User: One isoleucine sits on a helix in a site otherwise made of strands and loops. It belongs to my target, a cupin domain-containing protein from Paracoccaceae.

Target: MRTRSAPPRRTLSRFDTSTFTPLLAFGDSEGTMLWHNISFDAESGTGSYMLVMAPGASSAPHRHRGAEEFYVLEGELIDFDGQIYRAGDFVRLAPGTAHSSLSPEGCKLLVTHWGRTERVGIGELEPLS

Starting minibinder: DELQAIARRLMKEGEAAIEQDEDGEERFEKYLDRVMEKLGKRVKSEDESKLLYRMRELVEHHMRLVKKELRGELDDDDDGFL

This is the structural model for those sequences.
């Protein structure tokens, strides 16, 4: 019945993995990435979400047209150029960045996008530093 | 850092080997095993051991991506995010 109500002024999300569902993006057809949406809008490619990458999860090469920022709550994430991100790190990838990442032991992230993503070939991946 | 530079070099070498032929992939995998063994003998801390493990996983992941690309098996539409 409340399908047309105005959006709430406040939403509160806690990192509770029981609320997470498969994120079927970045080439992950097997559901090794689980997410809980906060404000992400697929049409614009902007907004935030919480993400769990299972051990061994990875993303296919992709480009962020806008910036991507993420905070590592737990675990570690390795970018394609060898940079390791650990719990407590906050990372900003500038607009136009293309990358692929891997989490051998799994991780938990808070992610924000400021633009759409697109698939790219491996040859488009350049070191980020 | 030095290990990151080595990993990037290995990824380029593995990519070239796979693109050359299937025998090149097997030669590179044996080469990678030897490199990891030599580096492992020089590890002096748990931190270095973890870095070496992560480097190997990254190189192997890159090789899987290269093979998928050559086979045309990478998904063609990540643009929509869901």

How do they meet?

Model: Every structure and binding outcome here is computed, not measured. The binder's third helix runs across target Ile78, Leu102 and that isoleucine, Ile122. Its first helix touches target Asp81, and its tail reaches target Arg119. Each variant edits the best design so far and is compared with it; only improvements carry forward.

User: What is your verdict on leucine 58 to tryptophan with aspartate 75 to histidine: help, hindrance or neither?

Model: A large predicted hindrance. Binder Leu58 rests against target Ile78 and Phe80, and binder Asp75's backbone hydrogen-bonds to target Arg119. The variant has no reliable placement, perhaps because tryptophan overfills that hydrophobic patch.

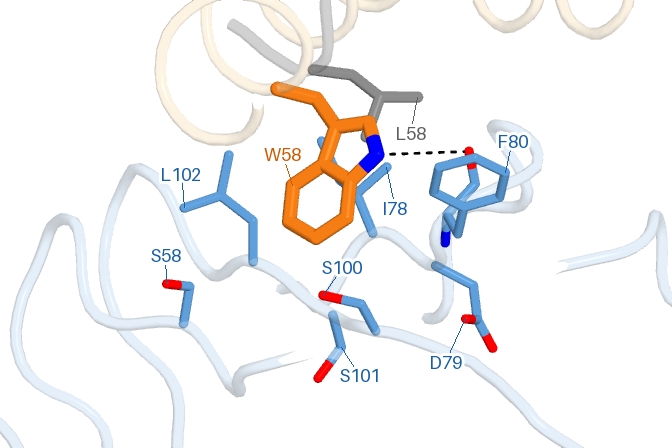
Leucine 58 to tryptophan, old side chain gray and new orange, with target residues including Ile78 and Phe80 in blue. Here and below, any dashes link polar atoms that lie close in one sampled model; a bond that most other predictions lack is treated as absent in the text.

User: Evaluate methionine 11 to proline, aspartate 77 to asparagine and aspartate 79 to glutamine.

Model: Predicted affinity falls sharply, and the binder's position becomes uncertain. Neither aspartate has a steady target partner, and binder Met11 only grazes target Phe80. Proline may disrupt the first helix.

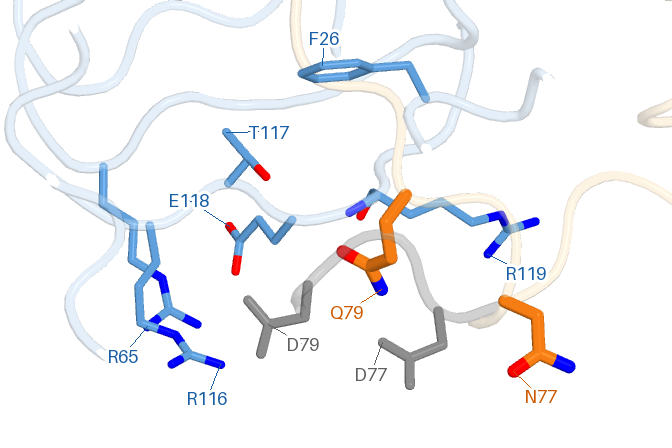
Aspartate 77 to asparagine and aspartate 79 to glutamine, overlaid on the earlier pose near target Arg119.

User: Classify glutamate 57 to asparagine with glutamate 69 to lysine: affinity-enhancing, affinity-reducing or neutral?

Model: Affinity-reducing, as modelled. On the third helix, Glu57 meets target Pro104, and Glu69 hydrogen-bonds to target Ile122's backbone. Lysine's side chain cannot accept such a bond, possibly contributing to the variant's uncertain docking.

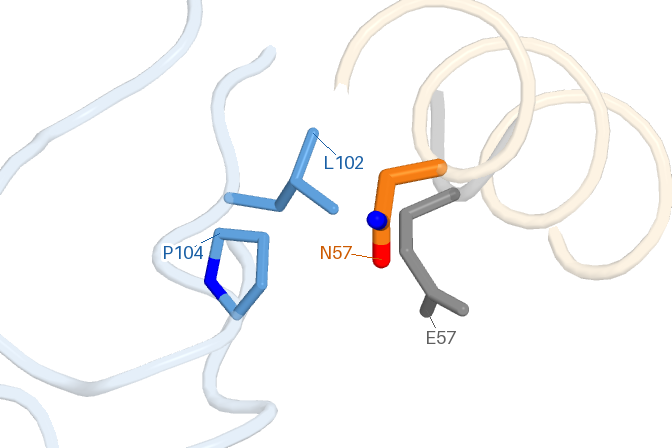
Glutamate 57 to asparagine beside target Leu102 and Pro104.

User: True or false: glutamine 4 to lysine, histidine 61 to asparagine and glycine 80 to phenylalanine weaken binding.

Model: False, predicted binding strengthens, and all three carry forward. Binder Lys4 hydrogen-bonds to target Gln83 instead of Gly82, and binder Asn61 to target Ser58 instead of Ser100. Where glycine has no steady contact, binder Phe80 lies against target Arg119 and bonds through its backbone to target Thr117. Any of these could contribute.

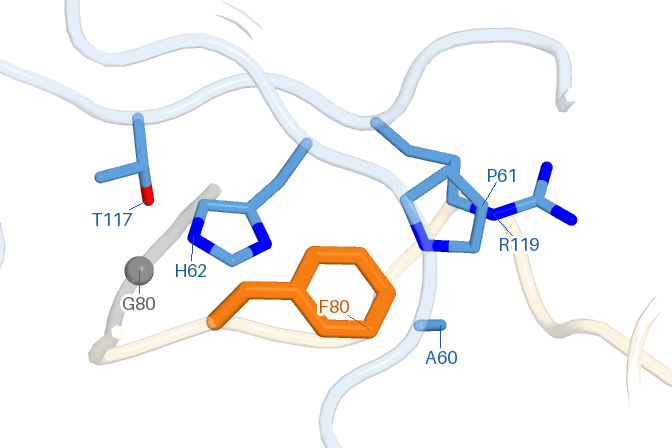
Glycine 80 to phenylalanine near target Thr117 and Arg119, with the old binder overlaid on the new pose.

User: Help, hindrance or neither: glutamate 69 to methionine, leucine 74 to valine and leucine 82 to glycine?

Model: A major hindrance in the prediction, with no convincing arrangement. Binder Leu74 makes little contact, but Leu82 nestles among target Leu51, Leu109 and Val111. Losing that side chain along with binder Glu69's hydrogen bond may be too much.

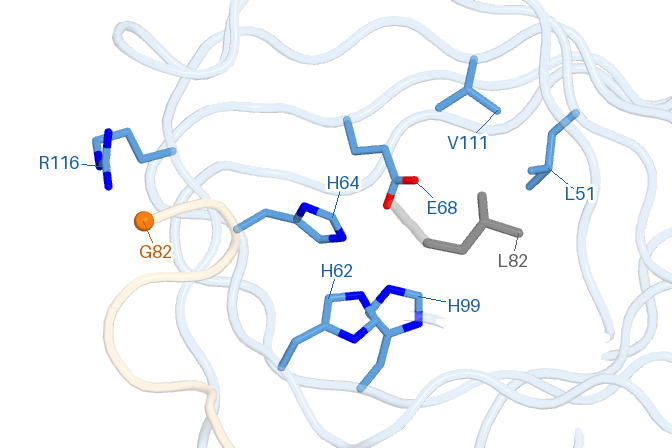
Leucine 82 to glycine, overlaid on the earlier pose near target Leu51 and Val111.

User: How do leucine 51 to phenylalanine, glutamate 69 to aspartate and phenylalanine 81 to leucine affect affinity?

Model: Computed affinity decreases. Binder Phe51 gains packing against target Ile84, and binder Leu81 retains contact with target Phe26. Binder Asp69, however, loses the bond to target Ile122, probably because aspartate is too short.

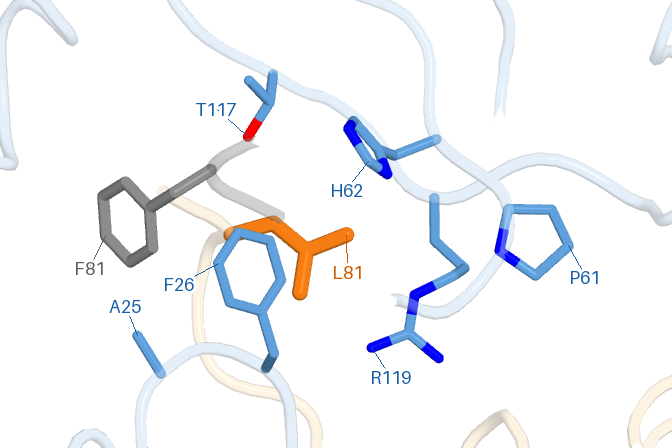
Phenylalanine 81 to leucine near target Phe26 and His62, with the old binder overlaid on the new pose.

User: Classify methionine 11 to valine, lysine 68 to asparagine and phenylalanine 81 to threonine.

Model: Strongly affinity-reducing, by prediction, leaving the docking unresolved. The edits remove binder Lys68's charge, which pairs with target Glu30, and binder Phe81's ring, which meets target Phe26. Either loss could matter.

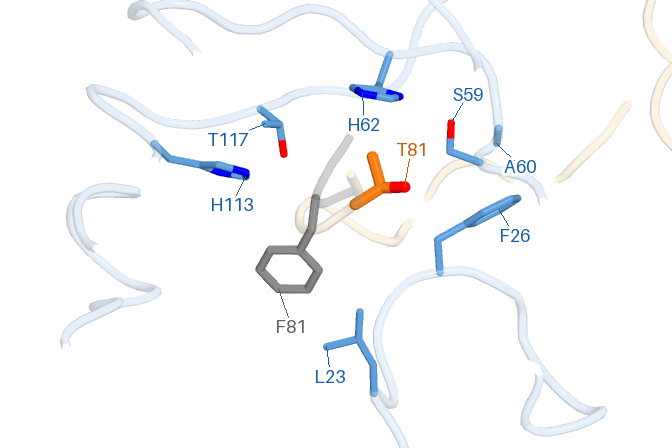
Phenylalanine 81 to threonine near target Phe26 and His113.

User: True or false: glutamate 15 to lysine, leucine 74 to methionine and leucine 82 to tyrosine weaken binding.

Model: False; predicted binding barely shifts. Binder Tyr82 leaves leucine's hydrophobic pocket for target Arg119. Closer packing may compensate: binder Lys15 against target Ile122, and binder Met74 against target Ala60 and Pro61.

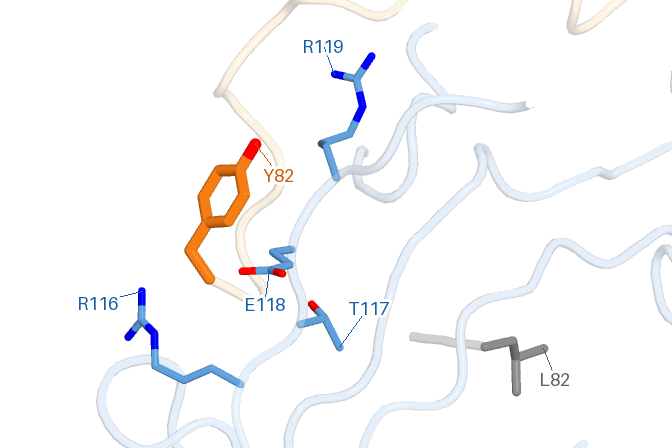
Leucine 82 to tyrosine near target Arg119, with the old binder overlaid on the new pose.

User: Your verdict on leucine 65 to glutamine, glutamate 69 to isoleucine and phenylalanine 81 to histidine?

Model: A severe predicted hindrance, with no dependable complex. Binder Leu65 only skims the target. Likelier causes are that isoleucine cannot reproduce glutamate's bond to target Ile122, and histidine offers target Phe26 a more polar partner.

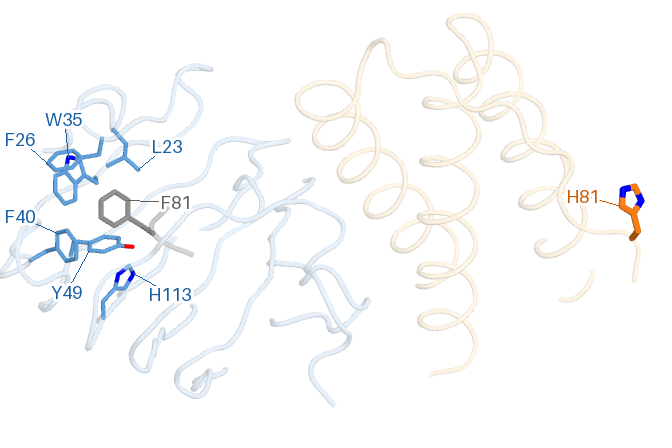
Phenylalanine 81 to histidine, overlaid on the earlier pose near target Phe26 and Trp35.

User: Evaluate histidine 62 to leucine, glutamate 69 to tryptophan and leucine 74 to glutamine.

Model: Expected affinity drops steeply. Binder His62 and Glu69 both press against target Ile122, so replacing them together may unseat the third helix. The new contacts are too uncertain to read.

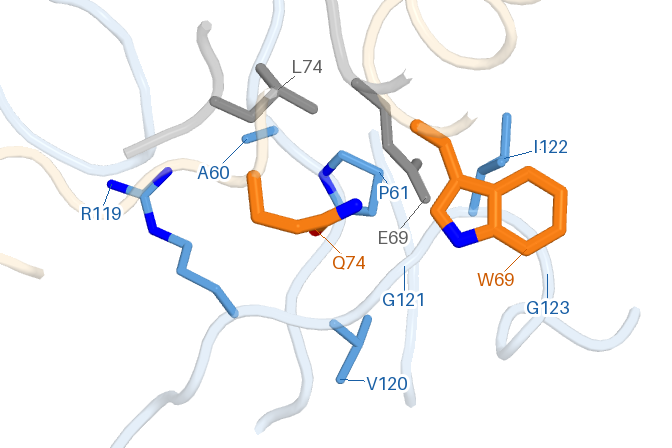
Glutamate 69 to tryptophan and leucine 74 to glutamine near target Pro61 and Ile122.

User: Classify alanine 7 to arginine, leucine 74 to tryptophan and leucine 82 to valine.

Model: Affinity-enhancing in the prediction, so all three stay. Unlike alanine, binder Arg7 reaches the backbone of target Phe80 and Asp81 with hydrogen bonds. Binder Trp74 covers target Ala60, Pro61 and Arg119, which leucine only brushes. Binder Val82 still meets target Leu51, while binder Lys4 loses its bond. Longer reach and a broader ring plausibly share the credit.

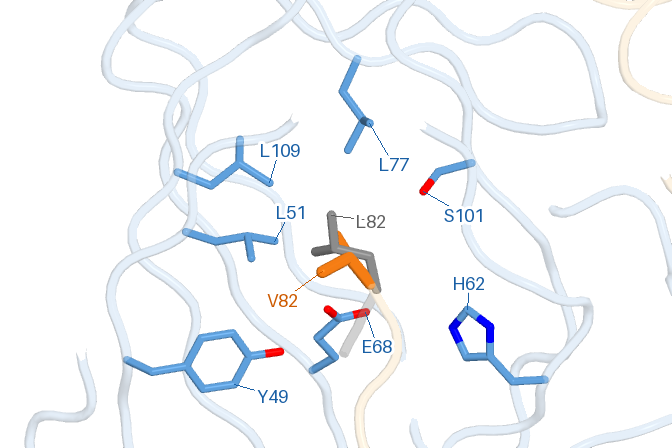
Leucine 82 to valine near target Leu51, His62 and Ser101.

User: True or false: glutamate 57 to phenylalanine, glutamate 69 to alanine and tryptophan 74 to glutamine weaken binding.

Model: True, modelled binding is much weaker. Binder Phe57 adds contact with target Leu102, but binder Ala69 lets go of target Ile122, and binder Gln74 hardly reaches target Arg119. The losses apparently outweigh the gain.

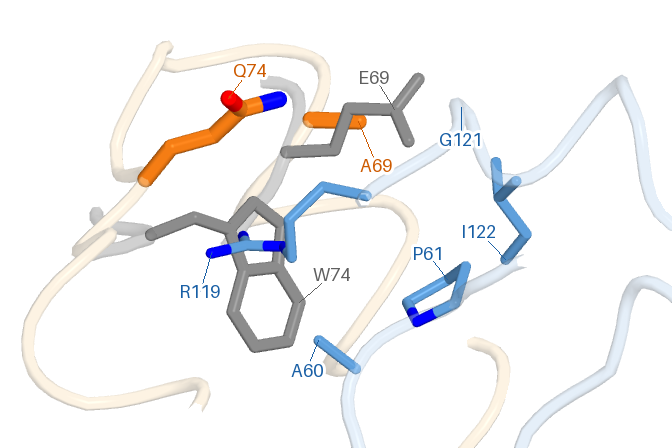
Tryptophan 74 to glutamine and glutamate 69 to alanine near target Arg119 and Ile122.

User: Do lysine 4 to glutamate, leucine 65 to valine and phenylalanine 80 to tyrosine help, hinder or neither?

Model: They are predicted to hinder greatly. Binder Phe80 now sits against target Trp35 and Phe40; tyrosine loses that packing, perhaps because its hydroxyl resists burial. Binder Glu4 brings like charge near target Asp81, while binder Val65 keeps contact with target Pro61.

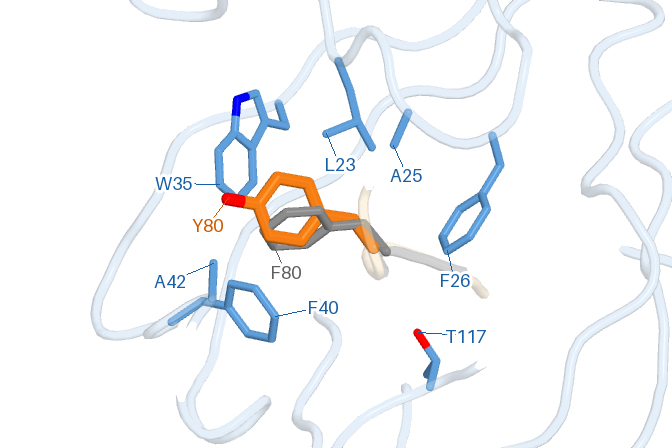
Phenylalanine 80 to tyrosine near target Phe26, Trp35 and Phe40.

User: Evaluate arginine 54 to glutamine, leucine 58 to arginine and phenylalanine 80 to tyrosine.

Model: Computed affinity plunges, and no trustworthy pose emerges. The edits remove binder Arg54's salt bridge to target Glu76 and put charge where binder Leu58 meets hydrophobic target Ile78 and Leu102. Tyrosine may again contribute.

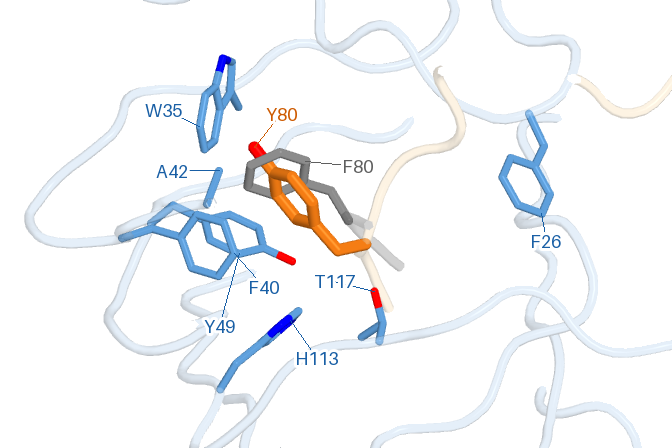
Phenylalanine 80 to tyrosine near target Trp35, Phe40 and Tyr49.

User: Classify histidine 62 to tyrosine with leucine 65 to methionine.

Model: Neutral, as predicted. Binder Tyr62 preserves contact with target Ile122, and binder Met65 extends from target Pro61 to Ser100 and Ile122. Binder Leu58 loses target Leu102, possibly offsetting that gain.

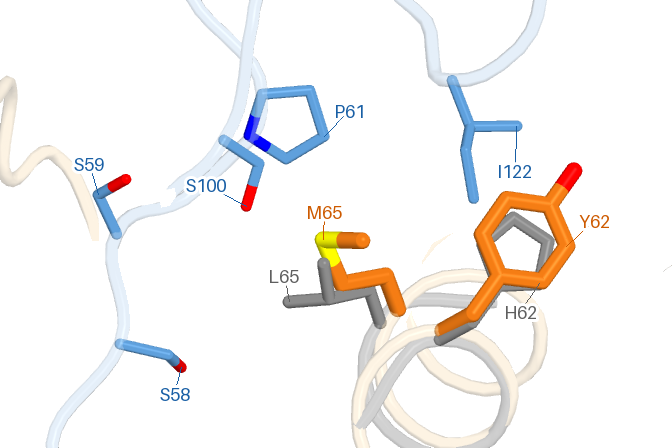
Histidine 62 to tyrosine and leucine 65 to methionine near target Pro61 and Ile122.

User: True or false: aspartate 77 to tyrosine, aspartate 78 to lysine and phenylalanine 81 to valine weaken binding.

Model: False; expected binding is about the same. Binder Lys78 forfeits aspartate's salt bridge to target Arg119, binder Tyr77 finds target Gly27, and binder Val81 trades target His62 and Thr117 for Leu23 and Tyr49. The tail seems able to rearrange.

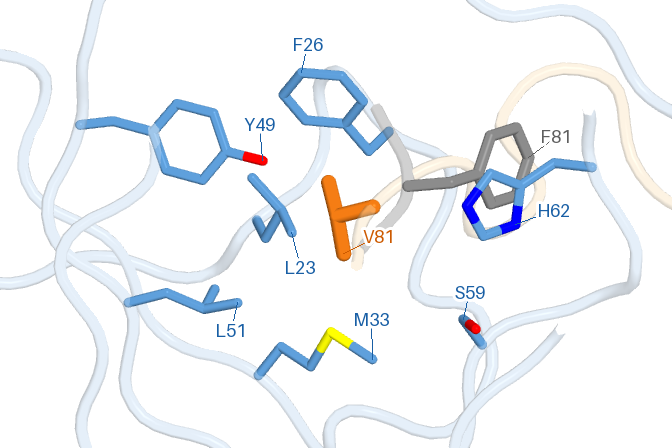
Phenylalanine 81 to valine near target Leu23 and Tyr49.

User: Your verdict on arginine 7 to glutamine, glutamate 69 to glutamine and valine 82 to leucine?

Model: A predicted hindrance. Binder Gln7 still bonds to target Phe80 but loses target Asp81, and binder Leu82 loses backbone bonds to target Ser59 and Ser101. Binder Gln69 keeps its bond to target Ile122, so the cost may lie elsewhere.

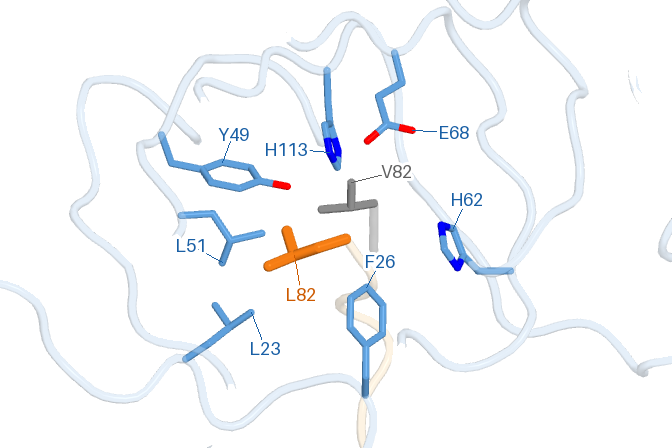
Valine 82 to leucine near target Leu23, Tyr49 and His62.

User: Evaluate arginine 54 to valine with aspartate 79 to tyrosine.

Model: Predicted affinity increases, and both edits are kept. Binder Val54 preserves packing against target Ile78 and Ile84 without arginine's charge beside target Arg86. Binder Lys50 takes over the salt bridge to target Glu76, though it also lies near Arg86. Binder Tyr79 loses a backbone bond to target Thr117 and finds no steady partner, so valine is the likelier contributor, although it is not tested alone.

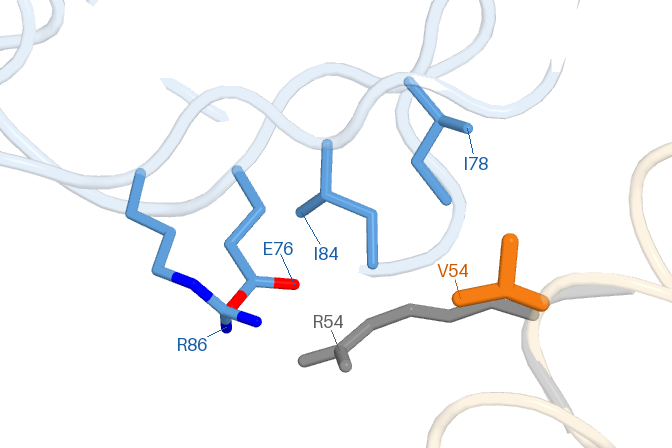
Arginine 54 to valine among target Glu76, Ile78, Ile84 and Arg86.

User: Which design is best overall?

Model: That variant, which has a confidently modelled interface and is predicted to bind far better than the start: DELKAIRRRLMKEGEAAIEQDEDGEERFEKYLDRVMEKLGKRVKSEDESKLLYVMRELVENHMRLVKKELRGEWDDDDYFFV

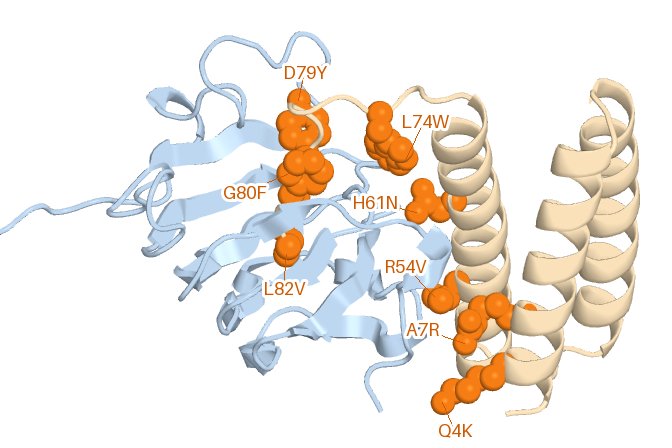
The final complex, target pale blue and binder pale orange, with side chains that differ from the start as orange spheres.

User: What does this target want from a binder?

Model: The predictions favor a third helix with modest hydrophobic side chains, Val54 and Leu58, over target Ile78, and polar partners alongside: Lys50 for target Glu76 and Asn61 for target Ser58. Binder His62, Leu65, Val66 and Glu69 gather around target Ile122, with glutamate long enough to bond to its backbone. Elsewhere, they favor a long hydrogen-bond donor, Arg7, at target Asp81, a broad ring, Trp74, over target Pro61 and Arg119, and a compact Val82 against target Phe70 and Leu109.

Because edits come in groups, individual blame is uncertain. Still, every variant replacing binder Glu69 fares worse, and the predictions also argue against proline in the first helix, bulk or charge at binder position 58, glutamine at 74 and tyrosine at 80.